The target is a MarR family transcriptional regulator from Actinomycetes.

Target sequence: MQRLVQHLQQKKEAALARHGLKLWEYEILWRLRSAGEPYRMAPTRLAQGLGVHPATLTSRLDRLQSAGLITREHAPEDRRSLLVGLTPQGAATWAAVIDDQREAGATLLAPLAEKELGHLADLLRVVALAVEEDGPPLMPHVD

Starting minibinder sequence: MSPYLRRLMKEFVDAALDFADSLSDAERARREFRRFKDAEERFTAEGTRTGALSAGQWDRFHDLVDIVDTAHAVVRARDRRRRQ

In silico complex, binder last:
């Protein structure tokens, strides 16, 4: 368990480093991708989801835009509103990080004994149940 | 969290648990992985649309997705090696 967790973390860090990305940069790309086409969302929604101060988000977006990974454009329905959008290069970078993580895992961990697969399954179960138990805020939205 | 988003979360978690049970059988793991990715897509889209998830909840969700993706790649690589 402990050795496997360390290897998984090393793979994630290595994949991010190969693409010149920090964890917070990757998280922004993932959230934009998760918004569905056209991969845009309001900066306030993004800051809320990341749990960061708006000023911190602004400086992070400046760096990602300079790298060509995101855009900031006026909303079609409200020219006073800006939307953060994922560029094709940003989407490709996100996908490449995912592919690198999968490939590195396959290369280094493929010779695992059957016992090690059981430990990976146990880890999956623990994390999956933790996601369910820590579900939404205490006051869910009522439609 | 809306009842719909809560249902999508349960489906996503259930798919992850089924995938975890499938790791020793490459054919089953492939089917369960596909089912998991479908559930992930629906949950992610609705969670993002509604803004209902906290940063901590997203972090846990992303961790689970990373582990599932890696485990599937391990199972596939192990299966290829065994067939040789």
């Amino acid at each position: 368990m402990q050795r496997l967790v360390q290897h998984l973390q090393q793979k994630k860090e290595a994949a991010l480093a190969r693409h010149g990305l920090k964890l917070w940069e990757y998280e922004i790309l993932w959230r934009l991708r998760s918004a569905g086409e056209p991969y845009r969302m309001a900066p306030t929604r993004l800051a809320q989801g990341l749990g960061v101060h708006p000023a911190t988000l602004t400086s992070r977006l400046d760096r990602l835009q300079s790298a060509g990974l995101i855009t900031r454009e006026h909303a079609p329905e409200d020219r006073r509103s800006l939307l953060v959008g994922l560029t094709p290069q940003g989407a490709a970078t996100w996908a490449a990080v995912i592919d690198d993580q999968r490939e590195a895992g396959a290369t280094l961990l493929a010779p695992l004994a059957e016992k090690e697969l059981g430990h990976l399954a146990d880890l999956l179960r623990v994390v999956a149940l933790a996601v369910e138990e820590d579900g939404p805020p205490l006051m869910p939205h009522v439609d | 969290m809306s009842p719909y988003l809560r249902r999508l979360m349960k489906e996503f978690v259930d798919a992850a648990l089924d995938f975890a049970d499938s790791l020793s059988d490459a054919e089953r793991a492939r089917r369960e992985f596909r089912r998991f990715k479908d559930a992930e897509e629906r949950f992610t889209a609705e969670g993002t649309r509604t803004g209902a998830l906290s940063a901590g909840q997203w972090d846990r969700f992303h961790d689970l997705v990373d582990i599932v993706d890696t485990a599937h790649a391990v199972v596939r690589a192990r299966d290829r090696r065994r067939r040789q």

All structures here are computed models of the complex, and the binding outcomes are predictions drawn from them rather than measurements.

## D66E and T70V

Predicted affinity rose with D66E and T70V, both in the binder's third helix. D66 had formed a salt bridge with target K12. Glutamate, longer by a methylene, kept that bridge and also packed against target K12, W30 and Q101. V70 lay against target L8 as threonine had, with a methyl group in place of a hydroxyl. Extra reach and a more nonpolar surface could each have helped, but this variant did not separate them. It became the template for further changes.

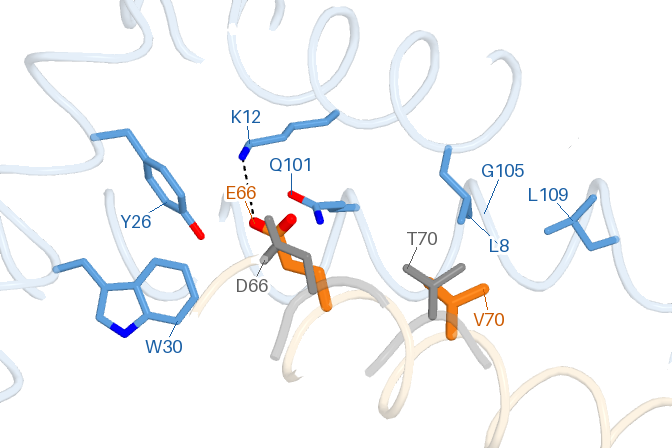
D66E and T70V, with old side chains in gray, new ones in orange and target residues, including L8, K12, W30 and Q101, in blue. Here and below, any dashes link polar atoms that lie close in one sampled model; the text follows the consensus of the predictions, so the two can differ.

## I67L

The replacement I67L, also in helix 3, was predicted to improve binding and was carried forward. Both side chains sat on the hydrophobic patch formed by target L123, L124 and V127, and leucine gave up a contact with target M139. Since the two are isomers, the gain probably came from shape: leucine branches farther from the backbone and is more comfortable in a helix.

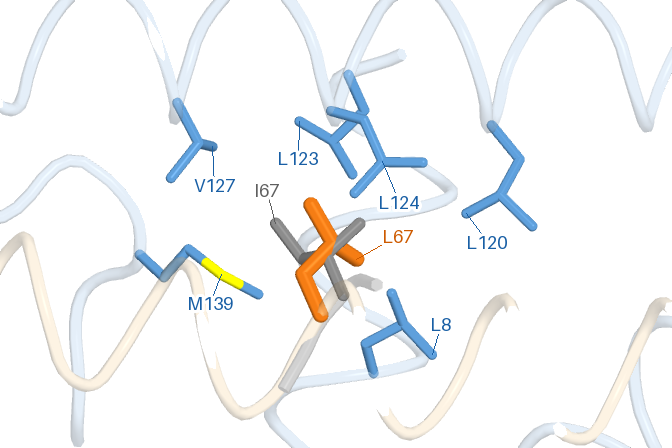
I67L beside target L123, L124, V127 and M139.

## G51Y and H62F

With G51Y and H62F, predicted affinity fell sharply, and the template was retained. In a binder loop, Y51 packed against target R45 and hydrogen-bonded to its backbone, where glycine had hardly made contact. In helix 3, F62 stayed against target W30 but could not keep histidine's hydrogen bond to target E27. Losing that polar partner may have been costly, as may losing glycine's backbone freedom in the loop.

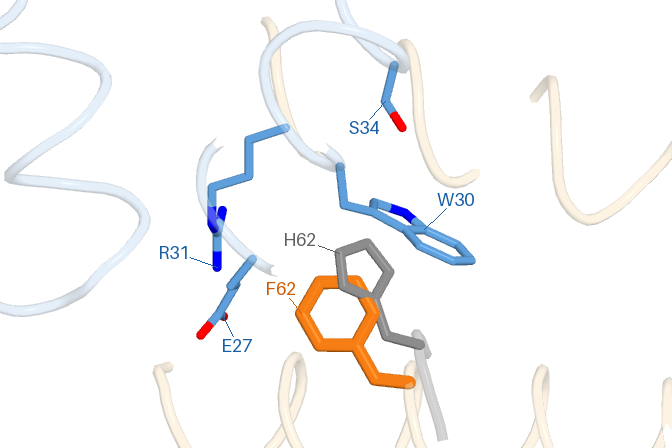
H62F among target E27, W30, R31 and S34.

## M9L and V74I

M9L in helix 1 and V74I in helix 3 were together predicted to impair binding severely. M9 had rested on target V131 and E132, which leucine only grazed. V74 had packed against target L109 and L120, whereas isoleucine made only glancing contacts. Both replacements preserved hydrophobicity yet loosened the packing, which suggests that shape mattered at one or both sites. Neither was kept.

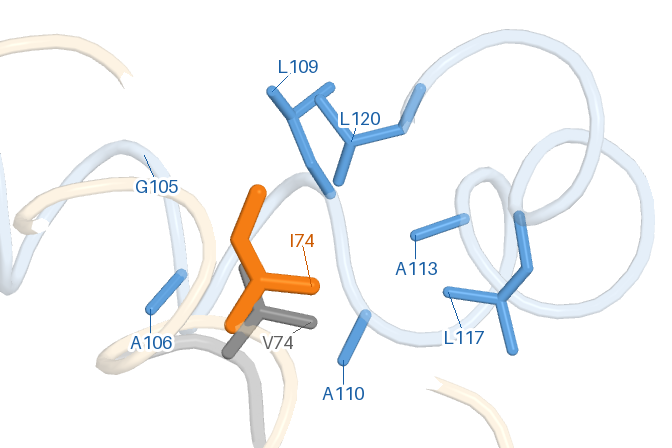
V74I near target G105, A106, L109, A113 and L120.

## E66D

Restoring aspartate with E66D produced a large fall in predicted affinity. In the template, E66 packed against target K12 and W30, formed a salt bridge with that lysine, and hydrogen-bonded to target Y26 and Q101. Aspartate retained only the bridge. Because this lone replacement left the charge unchanged, it points to glutamate's length as the valuable feature, and E66 stayed.

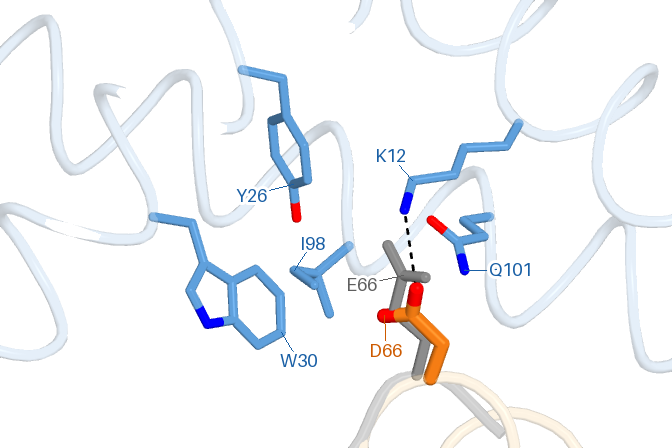
E66D with target K12, Y26, W30 and Q101.

## D21M

Predicted affinity dropped steeply with D21M in helix 1. Aspartate had paired with the positive charge of target R125, while neutral methionine found no lasting partner on the target. Hydrogen bonds from binder H62 and E66 also disappeared, some distance away. The lost salt bridge is the most direct explanation, and the template kept D21.

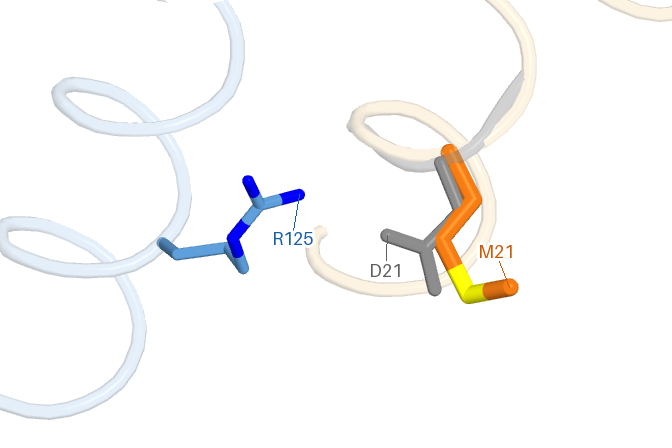
D21M opposite target R125.

## L67V

L67V was predicted to impair binding and was set aside. Valine still touched target L123 and L124 but no longer reached V127 on the same patch. It is shorter than leucine and, like isoleucine, branches next to the backbone. Taken together, the three residues suggest that this site favored both enough length to span the patch and leucine's more distant branch.

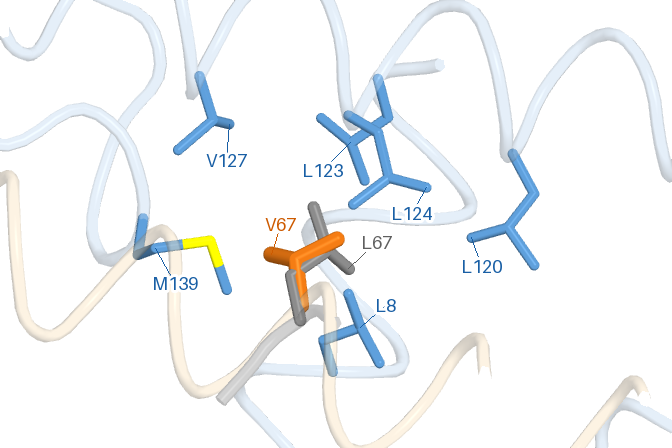
L67V facing target L123, L124 and V127.

## A73E

The helix 3 replacement A73E lowered predicted affinity, so alanine remained. A73 had packed against target R102. Glutamate kept that contact and added target A106, but formed no salt bridge with the arginine. Meanwhile binder V68 lost its packing on target L124, and binder V74 on target L120. Accommodating a larger, charged side chain may have disturbed the seating of the helix.

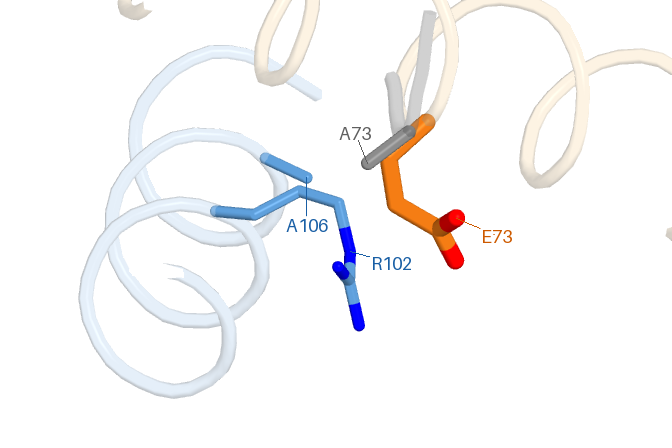
A73E next to target R102 and A106.

## F61I

Predicted affinity rose with F61I in helix 3, and this variant became the template. Isoleucine packed against target V131 just as phenylalanine had, so the local contacts do not explain the gain. Elsewhere, binder T44 hydrogen-bonded to the backbone of target S34, binder T48 met target M41, and the backbone of binder L53 bonded to target Q48. The smaller side chain may have let helix 2 and the following loop settle against the target.

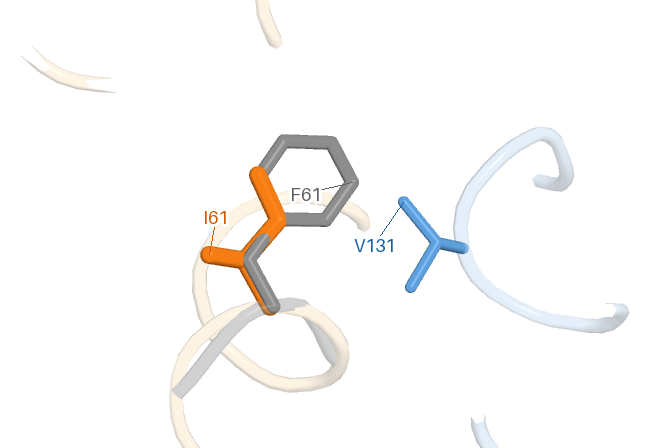
F61I against target V131.

## A73G and R81M

A73G and R81M, toward the end of helix 3, left predicted affinity essentially unchanged and were not adopted. Without alanine's methyl group, position 73 lost its packing on target R102 and merely brushed target A106. M81 lay against target A110, where arginine had touched target P111. Either these contacts contributed little or the two effects offset each other.

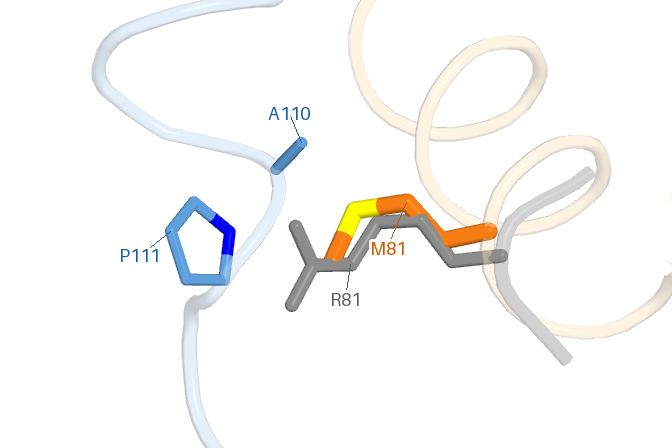
R81M beside target A110 and P111.

## T48D and V70Y

Combining T48D in helix 2 with V70Y in helix 3 was predicted to impair binding greatly. D48 gained salt bridges with target R31 and R45 but lost threonine's contact with target M41. Y70 reached target L8, L109 and L120 as well as G105, valine's partner on the target. However, binder R49 and L53 lost backbone hydrogen bonds to target R45 and Q48. Tyrosine's bulk or the cost of partly burying aspartate may have outweighed the new contacts, and both were dropped.

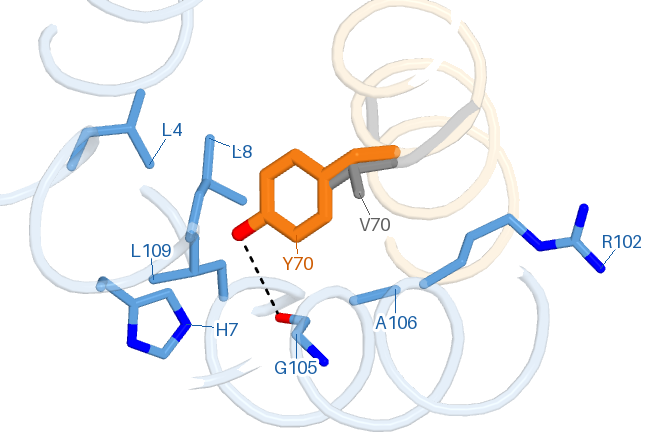
V70Y among target L8, R102, G105 and L109.

## T48S

T48S made no appreciable difference to predicted binding, and the template kept threonine. Serine preserved the packing on target A35 and the backbone hydrogen bond with target R45, losing only the contact with target M41. Threonine's extra methyl group therefore seemed dispensable, with either small hydroxyl-bearing residue fitting the site.

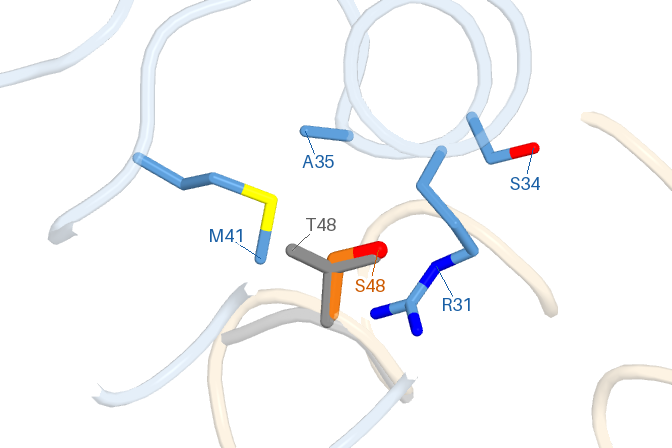
T48S near target R31, S34, A35 and M41.

## A16T and T44S

Predicted affinity held steady with A16T in helix 1 and T44S in helix 2. T16 packed against target A128, which alanine had scarcely reached. S44 remained against target S34 but lost the hydrogen bond to its backbone, despite still carrying a hydroxyl. A small gain may have balanced a small loss, or neither may have mattered. The template was unchanged.

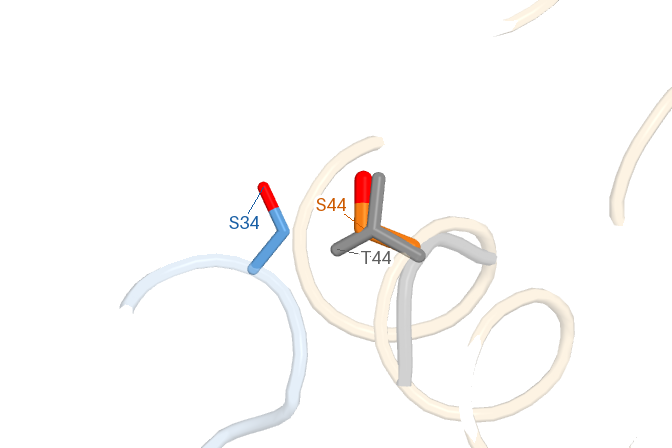
T44S alongside target S34.

## T44Y and I61M

The variant carrying T44Y and I61M fell in predicted affinity and went no further. Tyrosine added packing on target W30 but gave up the hydrogen bond to the backbone of target S34. Methionine only skimmed target V131, where isoleucine had been seated. The bond between binder L53 and target Q48, which had appeared with F61I, also vanished. Either the large ring or the more flexible methionine could have unsettled this region.

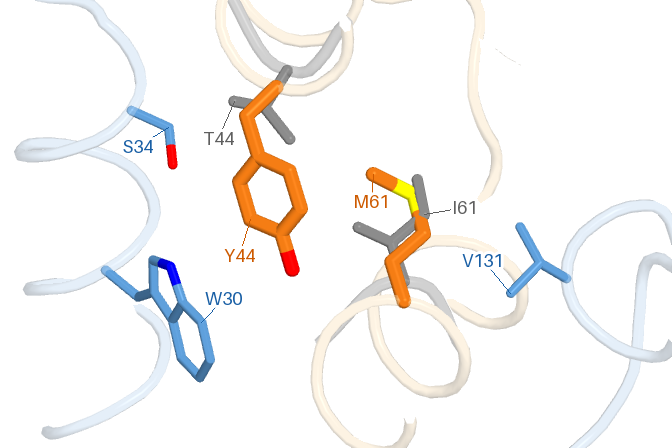
T44Y and I61M with target W30, S34 and V131.

## G56M

G56M, near the start of helix 3, was predicted to leave binding much as it was. Glycine had made only faint contact with target D134 and G135, whereas methionine lay along the target loop at G135, P136 and P137. Binder S54 and R60, however, lost contacts with target D134. Covering more of this loop brought no evident net benefit, and glycine stayed.

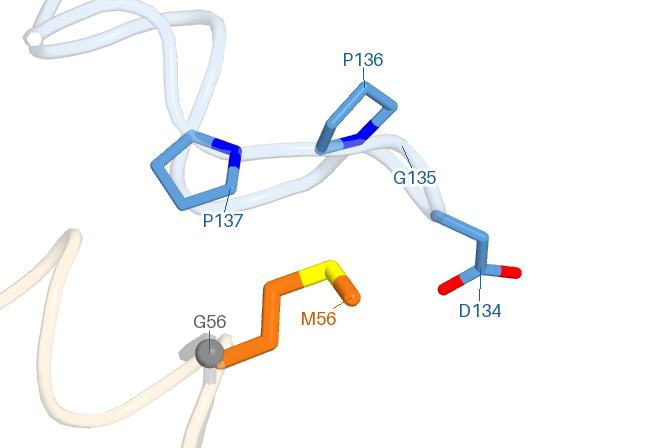
G56M along target D134, G135, P136 and P137.

## F19A and R60V

With F19A in helix 1 and R60V in helix 3, predicted affinity was about the same, and neither was taken up. Alanine lost phenylalanine's contact with target L124, although binder A20 gained one with target A121. V60 still packed against target A130 and V131 but lacked arginine's hydrogen bonds to the target backbone at A130, E133 and G135. Such bonds may be worth little in and beside a loop, where water can compete for them.

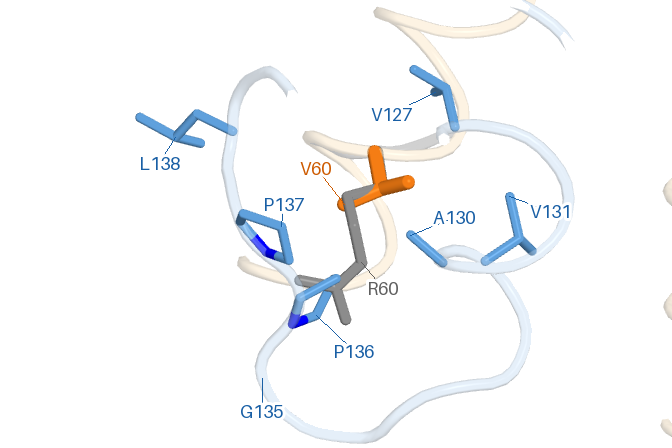
R60V near target A130, V131 and G135.

## What the target wants from a binder

The best design was the template established by F61I, which also carried D66E, I67L and T70V. Its predicted binding was far better than that of the starting design, and its interface was modeled with confidence.

Final sequence: MSPYLRRLMKEFVDAALDFADSLSDAERARREFRRFKDAEERFTAEGTRTGALSAGQWDRIHDLVELVDVAHAVVRARDRRRRQ

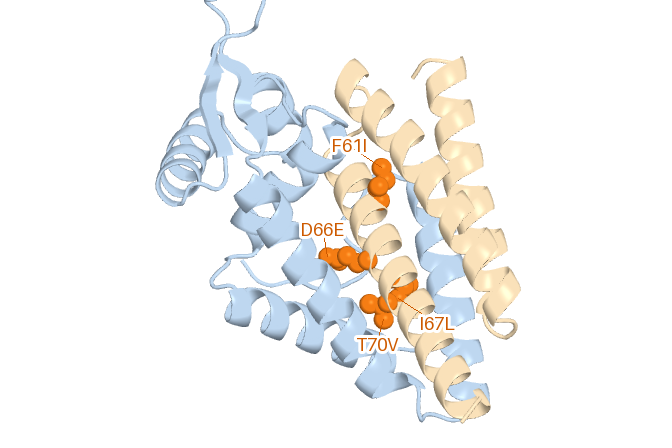
The final complex, with the target in pale blue, the binder in pale orange and side chains that differ from the start as orange spheres.

The predictions favored a binder that covered the target's hydrophobic stretch from L120 to V131 with well-fitted aliphatic side chains. On the binder, that meant leucine rather than isoleucine or valine at 67, and isoleucine rather than phenylalanine at 61, alongside V13, L17 and L64. They also favored two acidic anchors: a glutamate at 66, long enough to reach target Y26 and W30 while pairing with target K12, and an aspartate at 21 opposite target R125. Small residues suited binder positions 48 and 73, while positions 19, 56, 60 and 81 appeared tolerant in the variants tried.

The predictions argued against shortening binder residues 66 or 67, exchanging the acid at 21 for methionine, or placing glutamate at 73. They also supported keeping binder M9, G51, H62, V70 and V74 and a small residue at 44, though that evidence came from paired replacements. Added bulk often made new contacts at the expense of existing ones, and did not by itself raise predicted affinity.